The target is a cadherin-like beta sandwich domain-containing protein.

Target sequence: MTDLMVKKPADVLDYDVDFARWLPSPDRLSGATSTIANSTAVVDRTEYTDTNAKVWVSGGALGETATVTVTVTTQEGRTKQFVFNLKIKECH

Starting binder sequence: SNYFTITIIEDENGDTVEVDVEVEDEELLEEIKQLAQALAAAMRGKSKAEMDRVLDEAEASGAFSRVLPIITTRLDDGKTYYIFIMENNNQ

Folding the sequences together gives this model.
């Protein structure tokens, strides 16, 4: 899959991942963590609600393509990994 | 599995829609593209809640077996990206 989000090097942005359609009722998220590979960008923090994980990302150098892996756990004991790519670019 | 991604970029001047398709079977590429483009057209210009309803209807119809997580971000130029990832049922 070519799941490509974008940011500029100086941006500090949140990427909101909505798991509501994956979650069977009444299950809910109970934790979220995130990692970045292939880039100097860093995860500042990962927040979550009952249905969403929010990944705060800073840094990265022009031309890098980060691989962001979000891992969520649920109250009923499920675990889901979701991966997206993040292109570090300056153009609009 | 065959997947497609719909990217909707909202800004003050309207929505831009981009469709990208990943297939394991190249014979299905054009068919899956047509289905993805029809779904994207139905979501164009919709609010988040309206887009969710379109996805609910598509899933209930049996055309798509699973809606994967949706990613959103707001860029510094005021644009909002929504990325929808869908799994095709091959029906």
């Amino acid at each position: 899959m070519t799941d490509l989000m974008v940011k500029k090097p100086a941006d500090v942005l949140d990427y909101d991942v909505d798991f509501a359609r994956w979650l069977p009722s009444p299950d809910r998220l109970s934790g979220a963590t995130s990692t970045i590979a292939n880039s100097t960008a860093v995860v500042d923090r990962t927040e979550y609600t009952d249905t969403n994980a929010k990944v705060w990302v800073s840094g990265g150098a022009l031309g890098e393509t980060a691989t962001v892996t979000v891992t969520v756990t649920t109250q009923e004991g499920r675990t889901k990994q979701f991966v997206f790519n993040l292109k570090i670019k300056e153009c609009h | 599995s065959n997947y497609f991604t719909i990217t909707i970029i909202e800004d003050e001047n309207g929505d831009t829609v981009e469709v990208d398709v990943e297939v394991e079977d190249e014979e299905l590429l054009e068919e899956i593209k047509q289905l993805a483009q029809a779904l994207a057209a139905a979501m164009r210009g919709k609010s988040k809640a309206e887009m969710d309803r379109v996805l609910d209807e598509a899933e209930a119809s049996g055309a798509f077996s699973r809606v994967l997580p949706i990613i959103t971000t707001r860029l510094d130029d005021g644009k909002t990206y929504y990325i929808f990832i869908m799994e095709n049922n091959n029906q």

All structures and shifts in binding described here come from prediction, not from measurement.

## Design 1: Pro69 and Thr72

In the starting binder, the initial template for changes, Pro69 on strand 3 lies against target Val17, Phe19 and Phe82, while Thr72 pairs backbones with target Asp16. What follows from Pro69Ile with Thr72Pro?

Predicted binding is essentially unchanged, and the template stays. Ile69 keeps target Val17 and Phe82, while Pro72, lacking an amide hydrogen, merely rests against target Asp16. A gain and a loss may cancel.

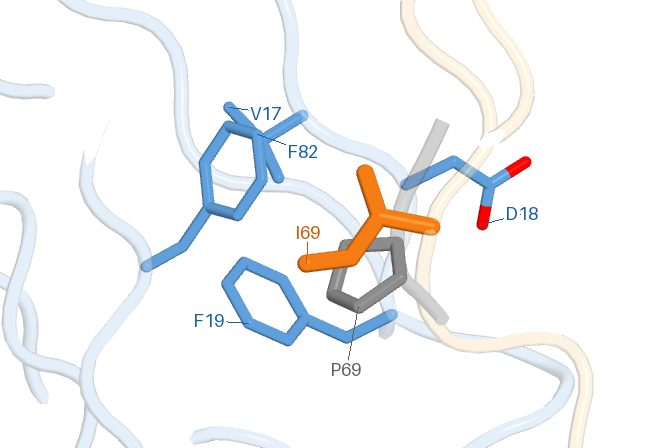
Pro69Ile, with the old side chain in gray, the new in orange, and target Val17, Phe19 and Phe82 in blue. The close-ups each come from a single predicted structure, whose polar contacts are dashed; a bond that most other predictions lack is treated as absent in the text.

## Design 2: Leu68

Binder Leu68, on strand 3, only grazes target Lys80. How does Leu68Phe fare?

The modelled interface is about as good as before, and the change is not kept. The ring reaches target Phe19, Trp22 and Lys80, so added contact need not bring a benefit.

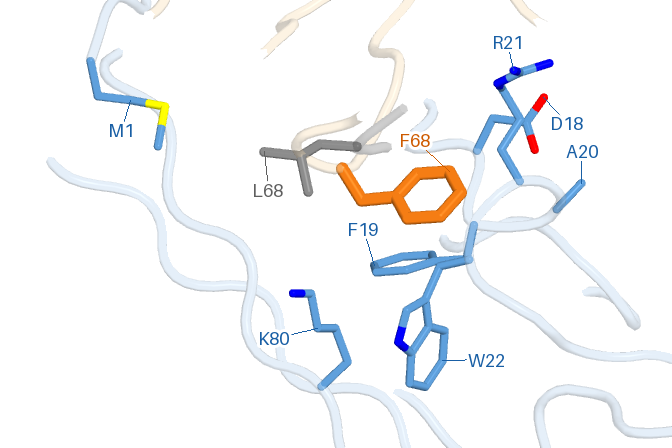
Leu68Phe near target Phe19, Trp22 and Lys80.

## Design 3: Ile71 and Asp76

Binder Ile71, on strand 3, nestles against target Met5, Phe82 and Phe84. Asp76, in a binder loop, forms a salt bridge with target Lys8 but lies near the like-charged Asp11. What do Ile71Tyr and Asp76Tyr do?

Predicted binding is reduced. No reliable bound arrangement emerges. Tyrosine may be too bulky at 71, though losing the salt bridge could also matter.

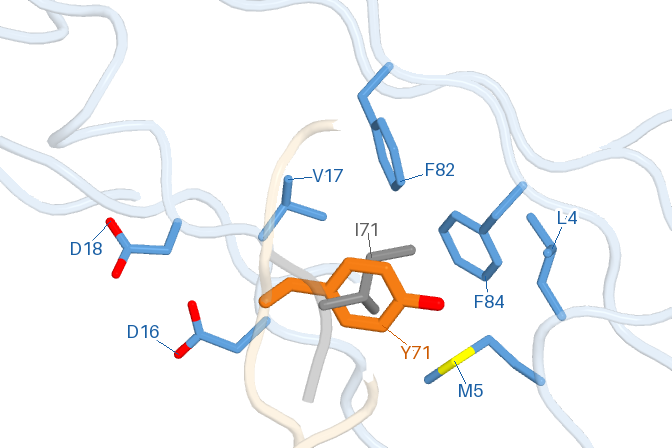
Ile71Tyr with target Met5, Phe82 and Phe84.

## Design 4: Tyr3 and Tyr81

Binder Tyr3, on strand 1, has no steady contact with the target, while Tyr81, on strand 4, leans on target Val6. What comes of Tyr3Gln plus Tyr81Leu?

The modelled interface deteriorates, and the binder's placement becomes uncertain. Leucine may cover target Val6 less well, or either change may unsettle the binder's sheet.

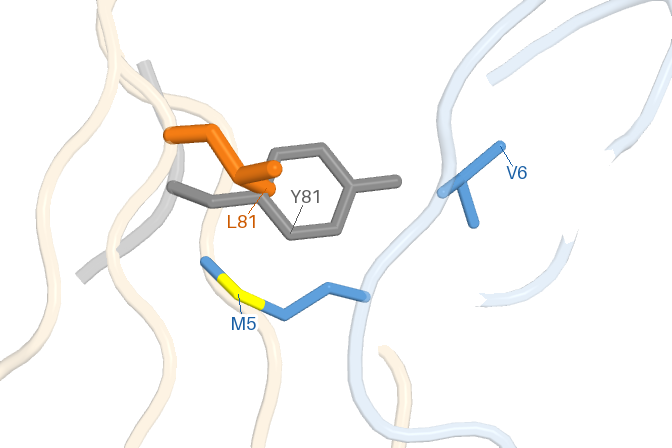
Tyr81Leu beside target Met5 and Val6.

## Design 5: Val67 and Ile71

On binder strand 3, Val67 touches target Arg21, and Ile71 meets the target's hydrophobic patch of Met5, Phe82 and Phe84. What happens with Val67Leu and Ile71Lys?

The pair reduces predicted binding and leaves no trustworthy pose. Burying a charge in that patch is a likely cost, although the changes are not separated.

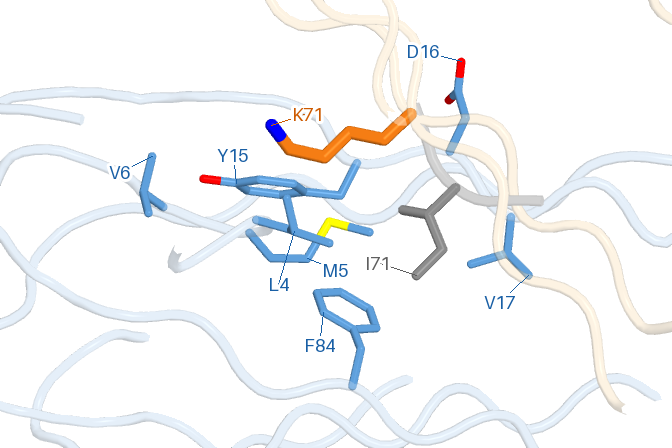
Ile71Lys near target Met5, Val17 and Phe84.

## Design 6: Thr72 and Thr73

Binder Thr72 pairs backbones with target Asp16. Its neighbor Thr73 touches target Met5 and Tyr15 and hydrogen-bonds to the target's Asp14 backbone. How do Thr72Arg and Thr73Val turn out?

Predicted binding is reduced, with the docking left unresolved. Valine matches threonine's shape but lacks its hydroxyl, which may matter here. The arginine could contribute too.

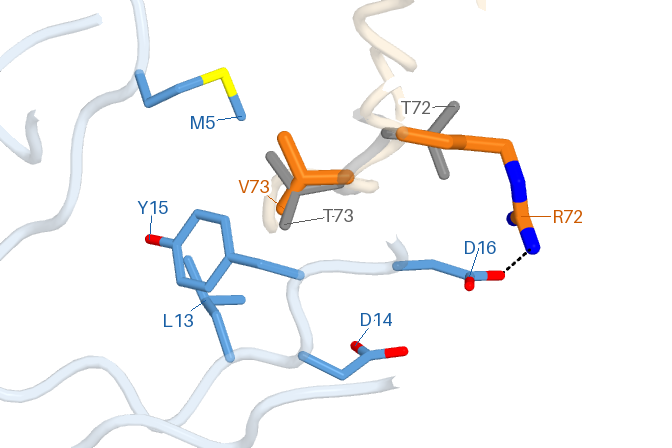
Thr72Arg and Thr73Val opposite target Asp14, Tyr15 and Asp16.

## Design 7: Pro69 and Ile71

Between them, binder Pro69 and Ile71 cover target Met5, Val17, Phe19, Phe82 and Phe84. What is the effect of Pro69Asp with Ile71Tyr?

The modelled interface deteriorates. The binder cannot be placed reliably, but a carboxylate and a large, polar-tipped ring plausibly suit this greasy surface poorly.

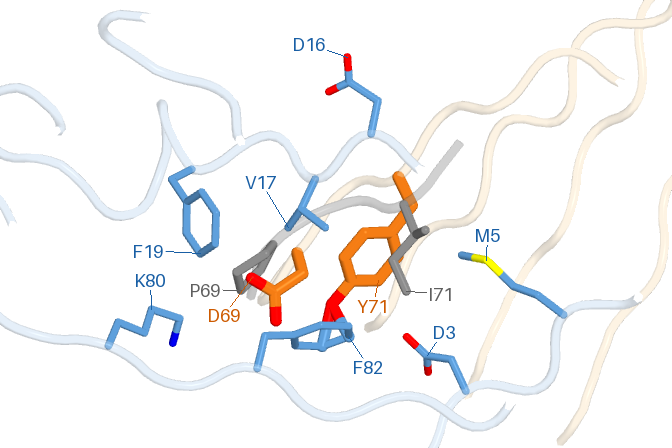
Pro69Asp and Ile71Tyr with target Met5, Val17, Phe19 and Phe82.

## Design 8: Arg66 and Ile70

On binder strand 3, Arg66 brushes target Trp22, and Ile70 pairs backbones with target Asp18. Where do Arg66His and Ile70Met lead?

They lead to reduced predicted binding and an uncertain pose. Methionine can make the same backbone bond, so the old contacts offer little explanation. Perhaps beta-branched isoleucine holds the strand in shape better.

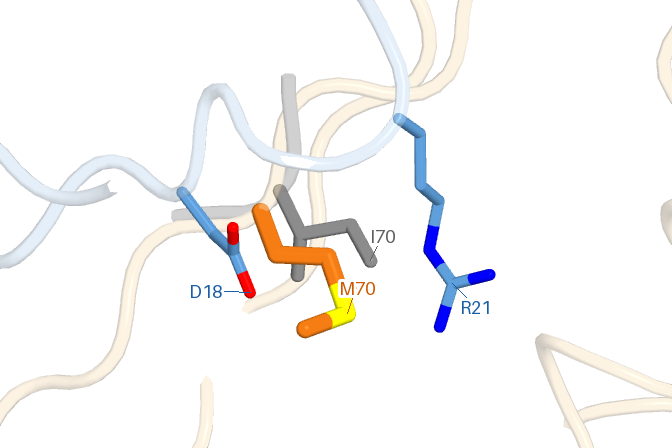
Ile70Met beside target Asp18 and Arg21.

## Design 9: Ile71 and Thr73

Binder Ile71 sits on the hydrophobic patch, and Thr73 engages target Met5, Asp14 and Tyr15. What results from Ile71Ala with Thr73Trp?

Predicted binding is reduced, and no dependable structure of the complex emerges. Alanine probably leaves a gap, while tryptophan may crowd the target strand and forfeit the threonine's hydrogen bond.

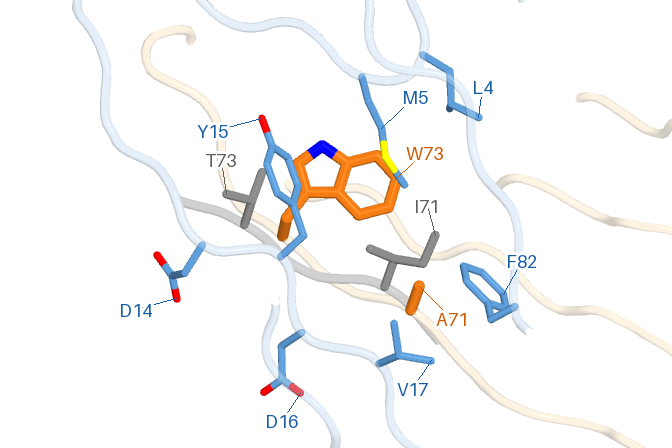
Ile71Ala and Thr73Trp near target Met5, Tyr15 and Phe82.

## Design 10: Leu75

Binder Leu75, on strand 3, rests on target Val6. Does Leu75Ile make a difference?

The modelled interface deteriorates, leaving the binder's position in doubt. Since these residues are isomers, the site seems sensitive to where the side chain branches.

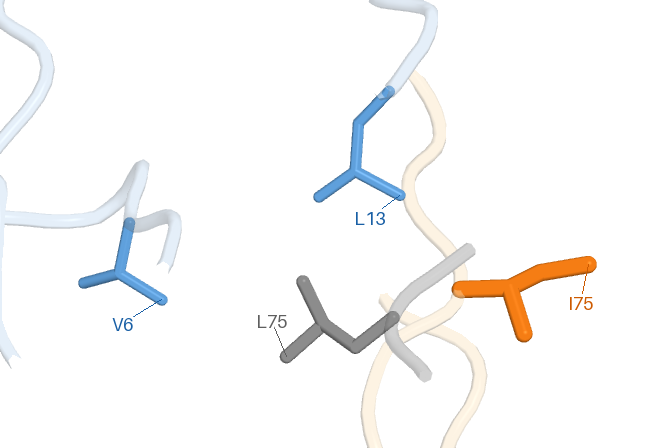
Leu75Ile with target Val6 and Leu13.

## Design 11: Leu55 and Arg74

Binder Leu55, on helix 2, lies against target Arg21, while Arg74, on strand 3, skims target Leu13. What do Leu55Ile and Arg74Glu bring?

Predicted binding is reduced, with no clear pose to inspect. Isoleucine suits helices less well than leucine, and glutamate may be repelled by the target's aspartate-rich strand. Either could be responsible.

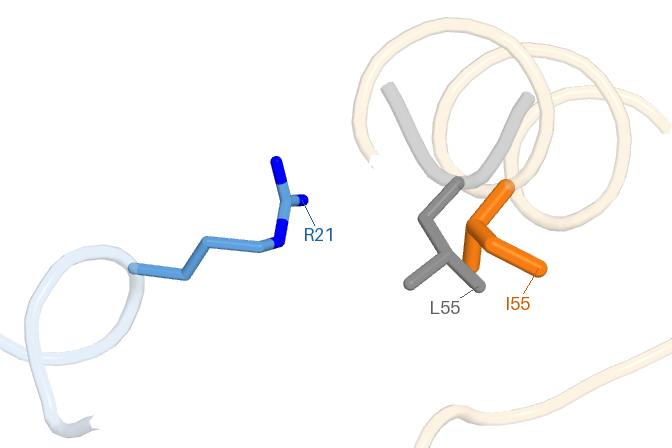
Leu55Ile next to target Arg21.

## Design 12: Glu22 and Asp56

Binder Glu22, on strand 2, touches target Met1 and Thr2 and hydrogen-bonds to their backbone. Asp56, on binder helix 2, forms a salt bridge with target Arg21. How do Glu22Lys and Asp56Asn fare?

Predicted binding is roughly unchanged, so the starting binder remains the template. Lys22 hardly reaches the target, suggesting that those contacts matter little. Asn56 hydrogen-bonds to target Arg21, perhaps standing in for the salt bridge.

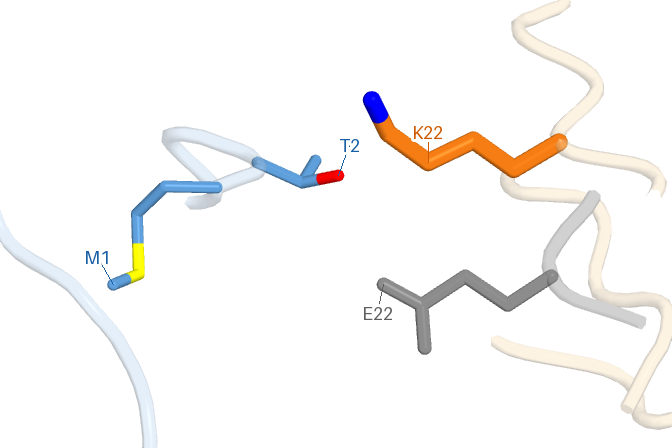
Glu22Lys near target Met1 and Thr2.

## Design 13: Pro69 and Ile83

Binder Pro69 contacts target Val17, Phe19 and Phe82, and Ile83, on strand 4, contacts target Met5. What happens when Pro69Ile accompanies Ile83Tyr?

Predicted binding is greatly improved, and this design becomes the template. Ile69 sits against target Phe19 and Phe82, and binder Ile71 now reaches target Val17. Tyr83 only grazes target Met1, Leu4 and Met5.

Replacing proline may give a more regular strand, a benefit that Thr72Pro could have masked in design 1. Neither change is tested alone, however, so the credit belongs to the pair.

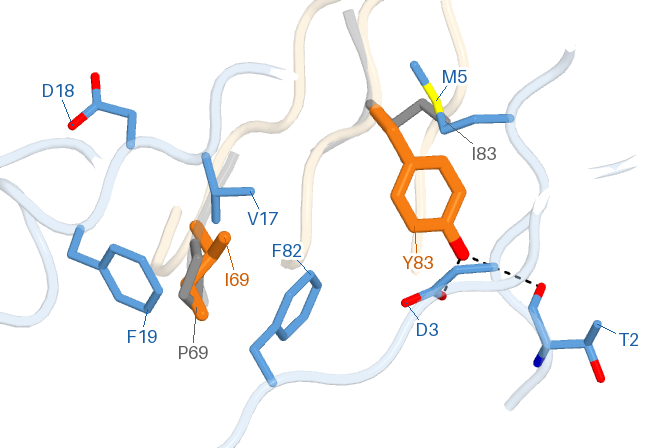
Pro69Ile and Ile83Tyr with target Met5, Val17, Phe19 and Phe82.

## Design 14: Leu75 and Tyr83

Binder Leu75 meets target Val6, while Tyr83 lightly touches target Met1, Leu4 and Met5. What comes of Leu75Tyr with Tyr83Phe?

The modelled interface deteriorates. Tyr75 hydrogen-bonds to the backbone of target Val6 and reaches Leu13 and His92, while Phe83 settles on target Leu4 and Met5. However, binder Lys48, Asp52 and Thr73 lose polar links to target Asp18, Arg21 and Asp14, respectively. Fitting the new side chains may shift the binder.

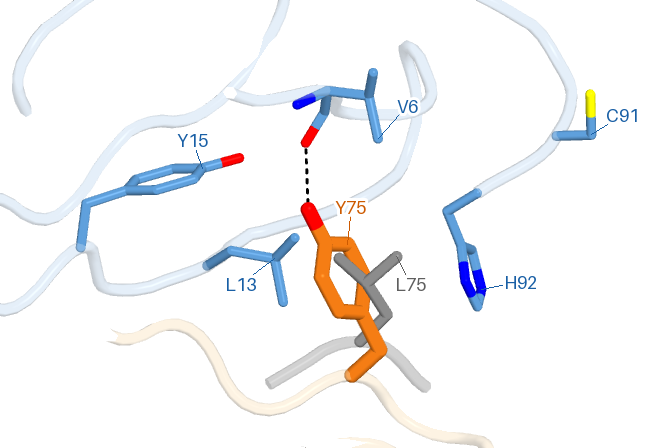
Leu75Tyr among target Val6, Leu13 and His92.

## Design 15: Lys79 and Ile85

On binder strand 4, Lys79 scarcely meets target His92, and Ile85 rests on target Phe82. What is the effect of Lys79Tyr and Ile85Val?

The modelled interface improves, and both changes join the template. Tyr79 lies against target His92, which also gains hydrogen bonds from binder Asp77 and Tyr81. Val85 keeps its contact with target Phe82, now shared by binder Tyr83. The cluster around the histidine may explain the gain, but the valine could contribute.

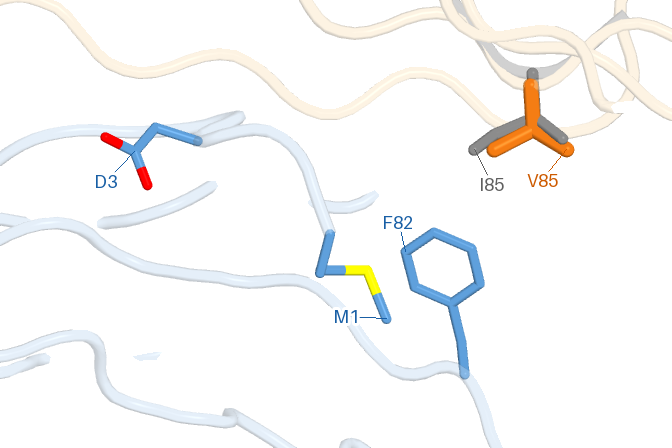
Ile85Val near target Met1, Asp3 and Phe82.

## Design 16: Asp20 and Asp77

Binder Asp20, on strand 2, has no consistent target partner in this template, while loop residue Asp77 hydrogen-bonds to target His92. How do Asp20Phe and Asp77Trp turn out?

Predicted binding is sharply reduced. Phe20 finds no steady partner either, and Trp77 lies against target Lys8, Cys91 and His92 without the hydrogen bond. Losing that bond, or leaving hydrophobic rings exposed, may be costly.

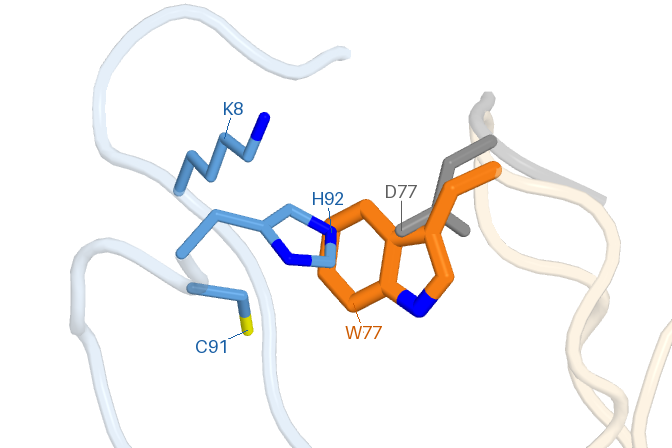
Asp77Trp with target Lys8, Cys91 and His92.

## Design 17: Ile71

Binder Ile71 now touches target Met5, Val17, Phe82 and Phe84. What does Ile71Leu do?

Predicted binding is improved, and the change enters the template. Leu71 keeps target Met5, Phe82 and Phe84 and trades Val17 for Tyr15. With size and hydrophobicity preserved, its branching probably fits the patch better. A need for such a close match would also fit the earlier designs carrying tyrosine, lysine or alanine here.

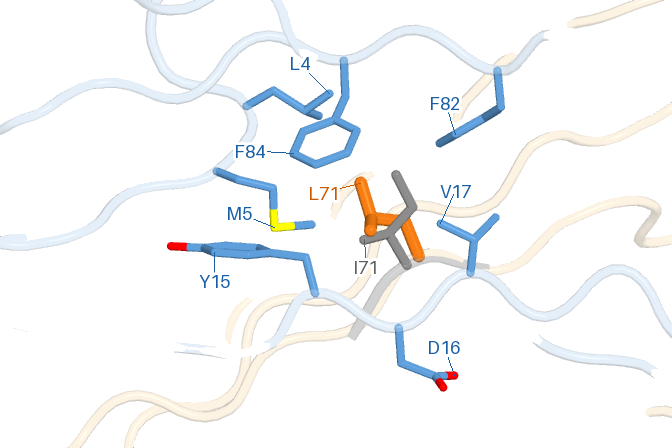
Ile71Leu among target Met5, Tyr15, Phe82 and Phe84.

## Design 18: Glu22 and Tyr81

Binder Glu22 now just brushes target Met1, while Tyr81 covers target Met5 and Val6 and hydrogen-bonds to target His92. What follows from Glu22Asn with Tyr81Lys?

The modelled interface deteriorates severely. Asn22 grazes target Thr2. Lys81 keeps target Met5 and bonds to the Leu4 backbone, but gives up Val6 and His92. New salt bridges form elsewhere, yet binder Leu68 loses its backbone pairing with target Trp22. Removing the ring is the likelier cause, consistent with design 4, though neither design isolates it.

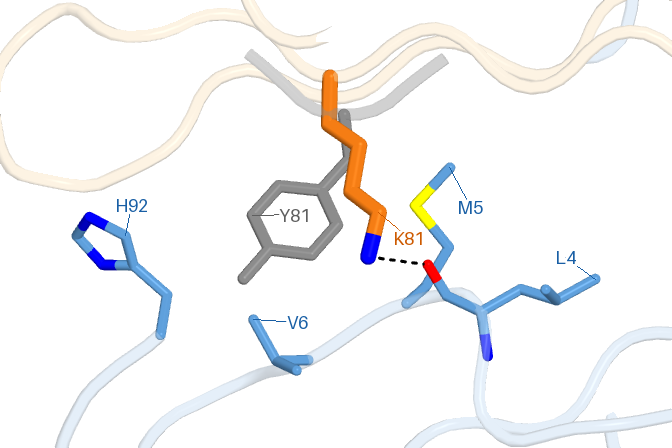
Tyr81Lys near target Leu4, Met5, Val6 and His92.

## Design 19: Asp56 and Glu59

On binder helix 2, Asp56 forms a salt bridge with target Arg21, which binder Glu59 hardly touches. What results from Asp56Glu and Glu59Met?

Predicted binding is reduced, and the template stays. Met59 lies against target Arg21, but Glu56 makes no lasting contact, and binder Asp52 loses its backbone hydrogen bond to that arginine. Packing seems a poor substitute for polar bonds here, one of which Asn56 still supplies in design 12.

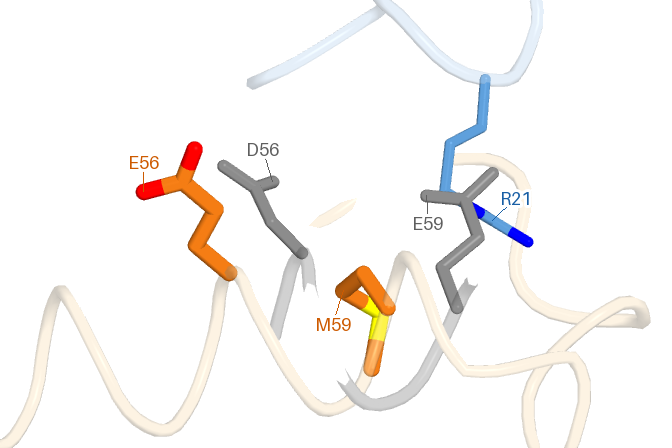
Asp56Glu and Glu59Met around target Arg21, with the old binder overlaid on the new pose.

## What the predictions favor

The best design overall is design 17, carrying Pro69Ile, Ile71Leu, Lys79Tyr, Ile83Tyr and Ile85Val. Its predicted binding is greatly improved over the start, and its interface is modelled with confidence.

Final binder sequence: SNYFTITIIEDENGDTVEVDVEVEDEELLEEIKQLAQALAAAMRGKSKAEMDRVLDEAEASGAFSRVLIILTTRLDDGYTYYYFVMENNNQ

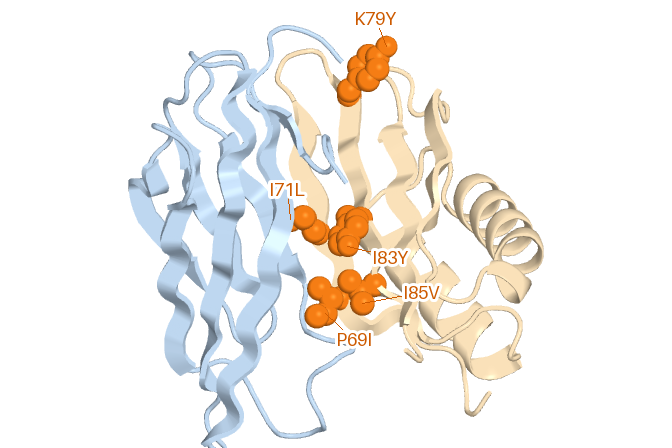
The whole final complex, with the target in pale blue, the binder in pale orange and the side chains that differ from the start as orange spheres.

The predictions favor a binder whose strand 3 pairs backbones with the target, through positions 68, 70 and 72 to target Trp22, Asp18 and Asp16. Medium-sized aliphatic side chains carry the hydrophobic center: isoleucine at 69 against target Phe19 and Phe82, and leucine at 71 against target Met5, Tyr15, Phe82 and Phe84. Further along, they favor a hydrogen-bonding threonine at 73 and leucine at 75.

On binder strand 4, the favored combination has tyrosines at 79, 81 and 83 and valine at 85, covering target His92, Leu4 to Val6, and Phe82. Polar bonds frame this surface, from binder Asp77 to target His92, Lys48 to target Asp18, and Asp52 and Asp56 to target Arg21.

Most of the evidence comes from paired changes, but the predictions argue against tiny, charged or aromatic residues at binder position 71, replacing Leu75 or Tyr81, and trading polar bonds at 56, 73 or 77 for extra bulk.